Researcher: What is the target?

Modeller: It is ThiS, a thiamine biosynthesis protein from an unclassified Syntrophus, possibly just one domain of it. The binder is a nanobody.

Researcher: The target sequence is: MIEGDDLTVDGLLECLIVRYGPQMAEELMDDGGLRKGLALLVNGRNVLSLPEKFETPLQEGDEVIVTIIVAGG

The starting nanobody is: QVQLVESGGGSVQAGGSLRLSCAASGKTDSINLVGWFRQAPGKEREGVAALIVAGGITYYADSVKGRFTVSLDNAKNTVYLQMNSLKPEDTALYYCAAYELPVGPFLTIRVSIYWGQGTQVTVSA

Predicted starting complex, target first:
């Protein structure tokens, strides 16, 4: 969660799930990972494209968006 | 906006205890996570402990597990760090940080981080 100096993407997801409860977990997660059909963007880039993926540290002003994958239709 | 003020630092001999406080004021409704960090001279800042506000779930660095306890008093908007069995290597400037993670439309989260000014902890051998 807090590893070294910063909150990570995984830590953010945990905060949201704890704050908003098991319905949030069902909407976001499947089998320990992000639910299929969803993408998580950090500053407009898919988290899976980042070197550290879900361990990517978040900084002041970062924008995280969870959205459906529109191209997979 | 959120303002954080740390207090409770001071000098203590090894084996002693201190309790740090991080008092929050302003619009604290959307604070999701509060963390304690420390920075010793010549070292990088490191995370010490964290608390997820909604669930009271806590995390600790391995170096402080079993000795430090983070807790929250919602009525006072204050997070505490109880530091027991202090060691000289715990000497550092201690900071609290609050993370605002508001969920906007379409599950958009813009991260905001508020920092306190720090409070010095000095542990003598």
């Amino acid at each position: 969660m807090i590893e070294g100096d910063d909150l990570t993407v995984d830590g953010l997801l945990e905060c949201l799930i704890v704050r908003y409860g098991p319905q949030m977990a069902e909407e976001l997660m499947d089998d320990g990972g992000l639910r299929k059909g969803l993408a998580l963007l950090v500053n407009g880039r898919n988290v899976l494209s980042l070197p550290e993926k879900f361990e990517t540290p978040l900084q002041e002003g970062d924008e995280v968006i969870v959205t459906i994958i529109v191209a997979g239709g | 906006q959120v303002q954080l003020v740390e207090s409770g630092g001071g000098s203590v001999q090894a084996g002693g205890s201190l309790r740090l406080s991080c008092a929050a004021s302003g619009k604290t409704d959307s604070i999701n996570l509060v963390g304690w960090f420390r920075q010793a001279p010549g070292k990088e800042r490191e995370g010490v402990a964290a608390l997820i506000v909604a669930g009271g779930i806590t995390y600790y660095a391995d170096s402080v597990k079993g000795r430090f306890t983070v807790s929250l008093d919602n009525a006072k908007n204050t997070v505490y760090l109880q530091m027991n069995s202090l060691k000289p290597e715990d000497t550092a400037l201690y900071y609290c940080a609050a993370y605002e993670l508001p969920v906007g439309p379409f599950l958009t989260i813009r991260v905001s981080i508020y920092w306190g000014q720090g409070t010095q902890v000095t542990v003598s051998a």

Where is the site?

Modeller: It spans the target's N-terminal loop, helical residues between L12 and L28, and the loop and strand from L58 to V66. Numbering is sequential along each chain, not an antibody scheme. All structures and binding outcomes here are computed predictions, with nothing measured experimentally.

Researcher: What does I113S do in the nanobody's CDR3?

Modeller: It is predicted to impair binding severely. I113 lies against target Q59 and E60, with a backbone hydrogen bond to E60. The serine variant cannot be placed reliably, so its contacts offer no explanation. The starting design remains the running best.

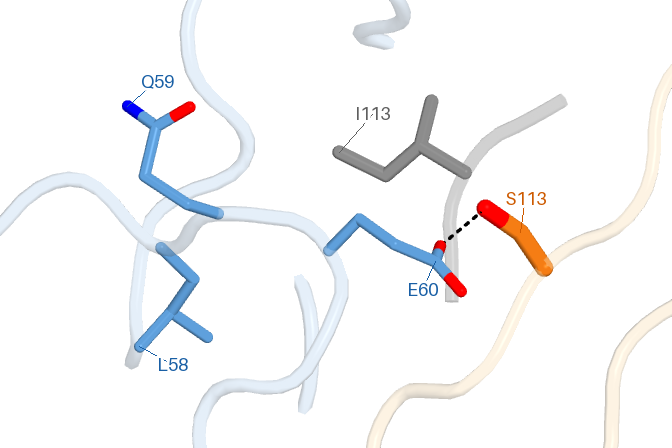
I113S with target L58, Q59 and E60; in all close-ups the old side chain is gray, the new one orange and the target's residues blue. The close-ups each come from a single predicted structure, whose polar contacts are dashed; the text counts only contacts that most of the models share.

Researcher: And N32D, in CDR1?

Modeller: That is expected to help. Asparagine only grazes target R19, whereas aspartate forms a salt bridge with it, the likely source of the gain. This variant becomes the running best.

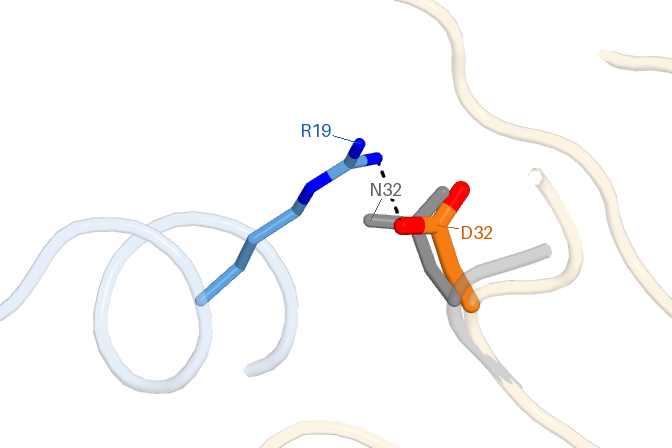
N32D with target R19.

Researcher: What about L33E next door?

Modeller: It scores far below the running best. Both side chains contact target C15, but glutamate probably pays heavily for bringing a charge to a nonpolar patch. Leucine stays.

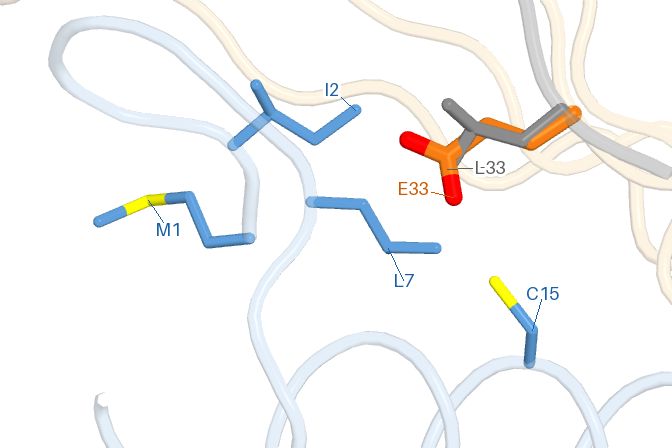
L33E with target M1, I2, L7 and C15.

Researcher: How does T108Y fare in CDR3?

Modeller: It is expected to hurt. Tyrosine keeps threonine's contacts with target E63 and I65 and adds a hydrogen bond to E63, but binder I109 loses touch with target V64. The ring may disturb the fit along the strand, and threonine stays.

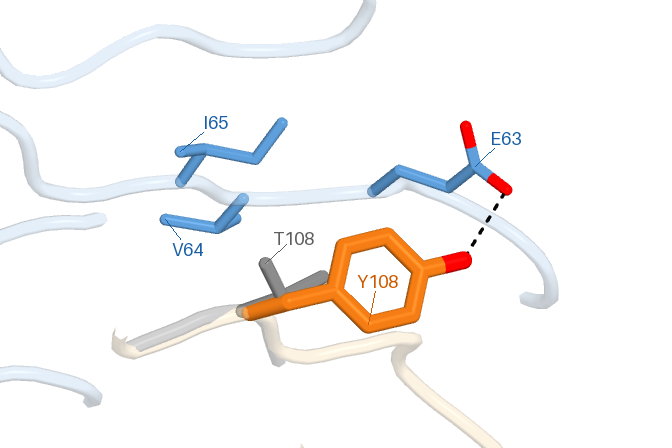
T108Y with target E63, V64 and I65.

Researcher: And V103Y, in the same loop?

Modeller: The variant scores below the running best, so valine is kept. Either residue rests against target Y20. The extra bulk finds no new partner, though the contacts do not explain the decline.

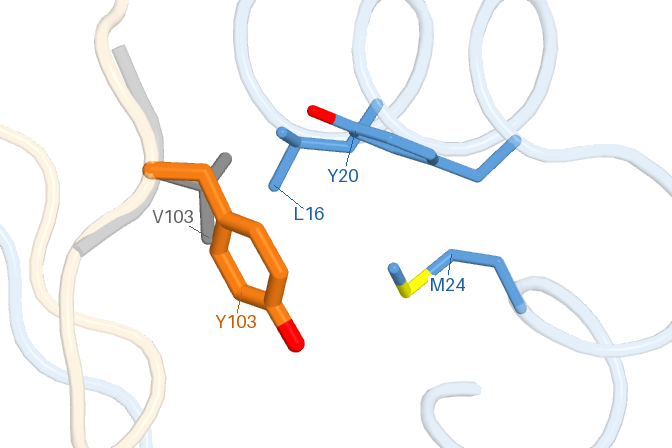
V103Y with target L16, Y20 and M24.

Researcher: What happens with L107S in CDR3?

Modeller: It is predicted to impair binding. Leucine lies against target V66 and shares a backbone hydrogen bond with it. Serine loses both interactions and merely brushes V64, I65 and V66. A nonpolar side chain may help seat the backbone here, and the substitution is dropped.

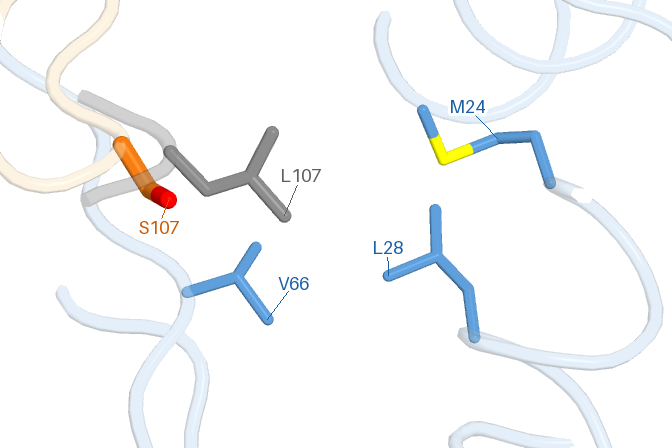
L107S with target M24, L28 and V66.

Researcher: And V111P, further along CDR3?

Modeller: Proline is expected to hurt badly, so valine stays. V111 contacts target L58, and its backbone hydrogen-bonds with those of G61 and D62. The variant has no trustworthy modelled position, plausibly because proline lacks the amide hydrogen used in such pairing.

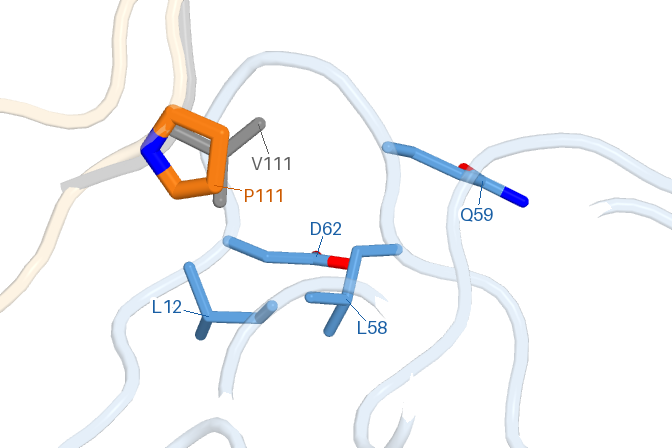
V111P with target L12, L58, Q59 and D62.

Researcher: What about its neighbour, with R110N?

Modeller: It scores about level with the running best and is not adopted. Arginine forms a salt bridge with target E63, while asparagine hardly reaches D62 or E63. That bridge seems to contribute little, perhaps because water competes for the charges.

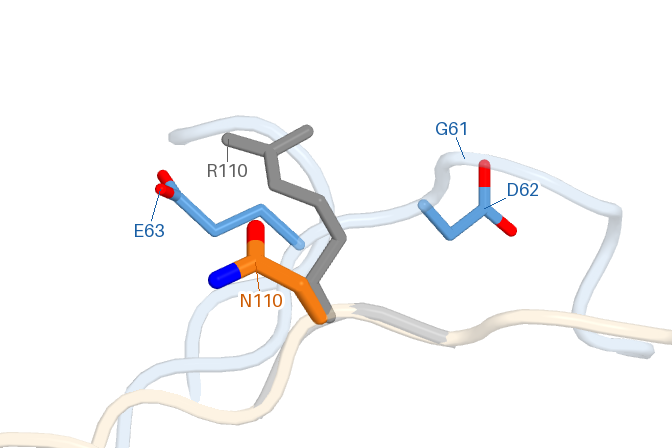
R110N with target G61, D62 and E63.

Researcher: Back in CDR1, what does D32A do?

Modeller: It is predicted to impair binding. The salt bridge with target R19 disappears, and alanine only skims C15 and R19. Both neutral residues tried here fall below aspartate, suggesting that its charge matters. D32 stays.

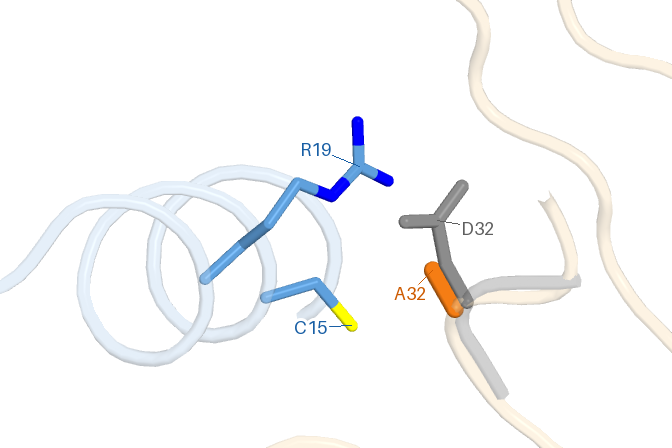
D32A with target C15 and R19.

Researcher: How about L101I in CDR3?

Modeller: That scores below the running best, which keeps its leucine. Both isomers contact target L7, L12 and C15, so the partners do not explain it. Isoleucine branches closer to the backbone and may fit them less comfortably.

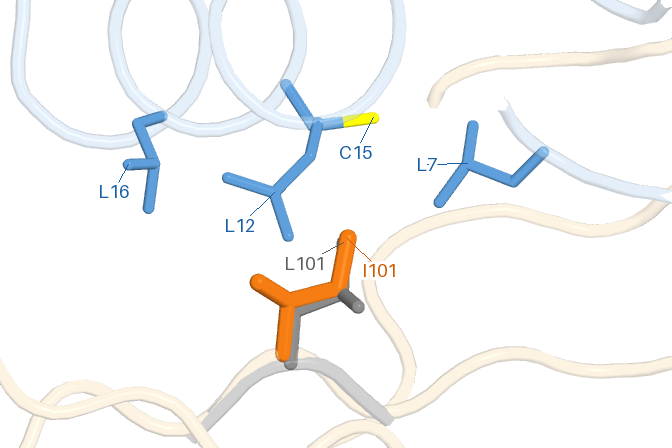
L101I with target L7, L12, C15 and L16.

Researcher: And L107F?

Modeller: It is predicted to improve binding. Phenylalanine keeps leucine's contact and backbone hydrogen bond with target V66, and also reaches L16, M24 and L28. The ring appears to fill a hydrophobic pocket that leucine leaves partly empty. The running best now carries N32D and L107F.

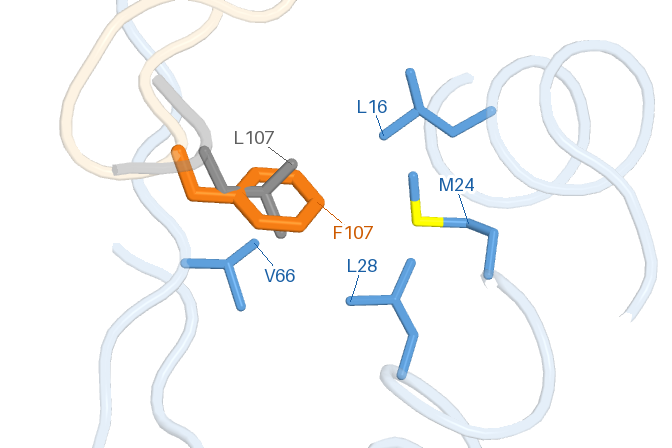
L107F with target L16, M24, L28 and V66.

Researcher: What does I113S do on this background?

Modeller: Here it scores above the running best and is carried forward. Serine gives up isoleucine's packing against target Q59 and E60 but keeps the backbone hydrogen bond to E60. Elsewhere, binder Y99 gains hydrogen bonds to target D6 and the L7 backbone, while binder F37 meets D6 and binder R45 loses its salt bridge to it.

The contacts do not explain why the same substitution fares so poorly in the starting design. Possibly N32D and L107F together anchor the nanobody enough to let it settle differently.

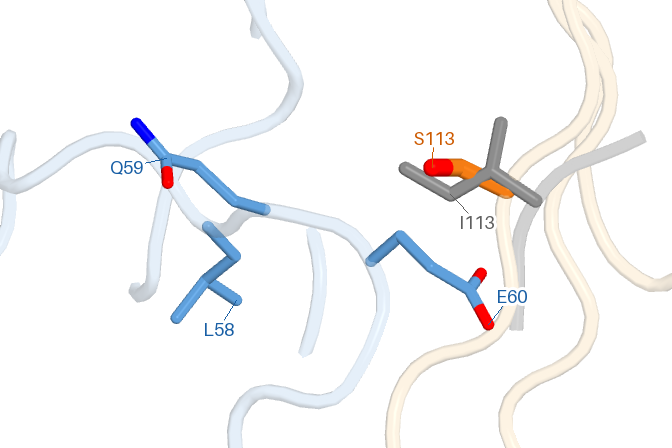
I113S with target L58, Q59 and E60.

Researcher: What about F107Y?

Modeller: The added hydroxyl is expected to hurt. Tyrosine preserves both interactions with target V66 but loses phenylalanine's contacts with M24 and L28. A polar tip probably suits that greasy pocket poorly, so phenylalanine stays.

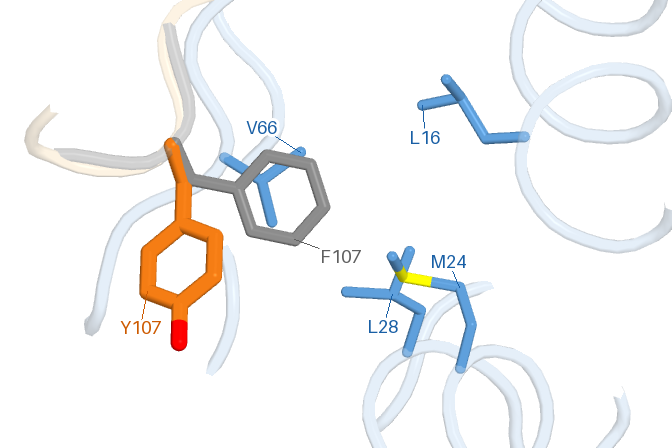
F107Y with target L16, M24, L28 and V66.

Researcher: And Y99R, in CDR3?

Modeller: It scores far below the running best and is discarded. Tyrosine rests on target L7 and hydrogen-bonds to D6 and the L7 backbone. Arginine might in principle pair with D6, but the predicted complex is too uncertain to interpret. A flexible, charged chain may be a poor stand-in for the ring and its hydroxyl.

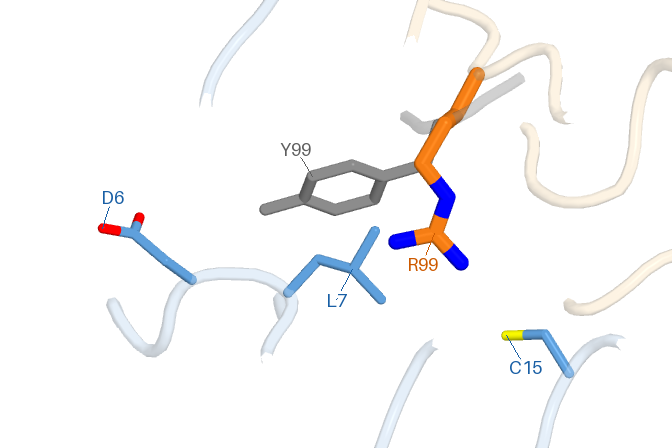
Y99R with target D6, L7 and C15.

Researcher: How does L101V fare?

Modeller: It is predicted to impair binding sharply, and leucine is retained. Valine still meets target L12 but loses L7 and C15. It branches early, like isoleucine, and is also shorter, suggesting that both shape and reach matter here.

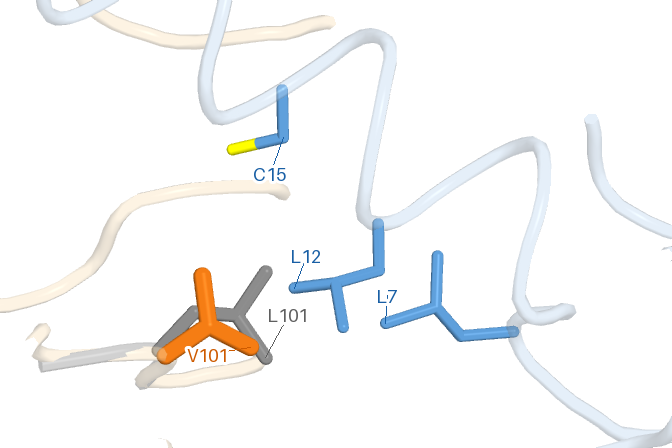
L101V with target L7, L12 and C15.

Researcher: And Y99F?

Modeller: This is expected to hurt greatly, so tyrosine stays. The ring still contacts target L7, but the hydrogen bonds to D6 and the L7 backbone vanish, and binder L33 loses target M1. Only the hydroxyl is removed, which points to it as an anchor.

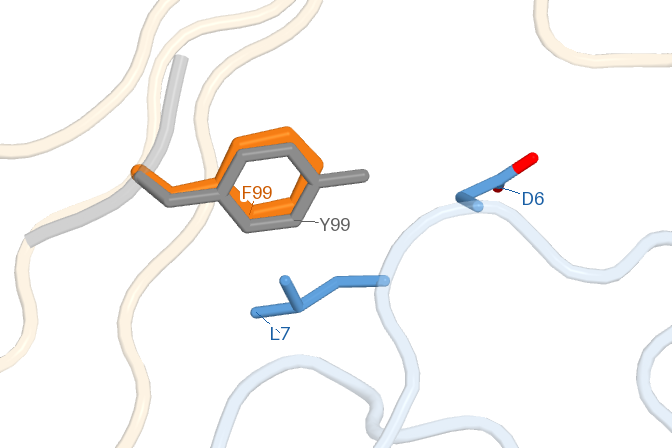
Y99F with target D6 and L7.

Researcher: Which design is best overall?

Modeller: The one with N32D, L107F and I113S. It scores far above the start, and its interface is predicted with confidence.

Its sequence is: QVQLVESGGGSVQAGGSLRLSCAASGKTDSIDLVGWFRQAPGKEREGVAALIVAGGITYYADSVKGRFTVSLDNAKNTVYLQMNSLKPEDTALYYCAAYELPVGPFFTIRVSSYWGQGTQVTVSA

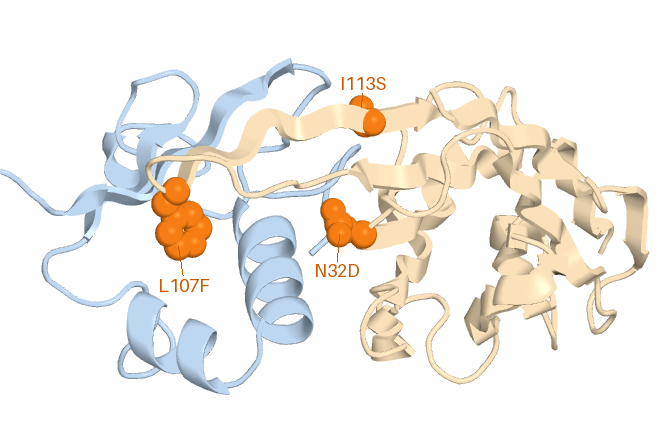
The final complex, with the target pale blue, the binder pale orange and side chains that differ from the start as orange spheres.

Researcher: So what does this target want from a binder?

Modeller: The predictions favor a CDR3 whose backbone pairs with the target's G61 to V66 strand through binder positions 107, 109 and 111, with nonpolar side chains alongside. They prefer phenylalanine at 107 for the pocket by target M24, L28 and V66, and leucines at 101 and 33 for the patch around target L7 and C15.

Among polar groups, they favor aspartate at binder 32 facing target R19, and tyrosine at 99 bonding to target D6 and the L7 backbone. Arginine at 110 appears dispensable, and serine at 113 is favored only in the design already carrying D32 and F107.

They disfavor glutamate at 33, arginine or phenylalanine at 99, early branching at 101, tyrosine at 103 or 108, a hydroxyl-bearing side chain at 107, and proline at 111.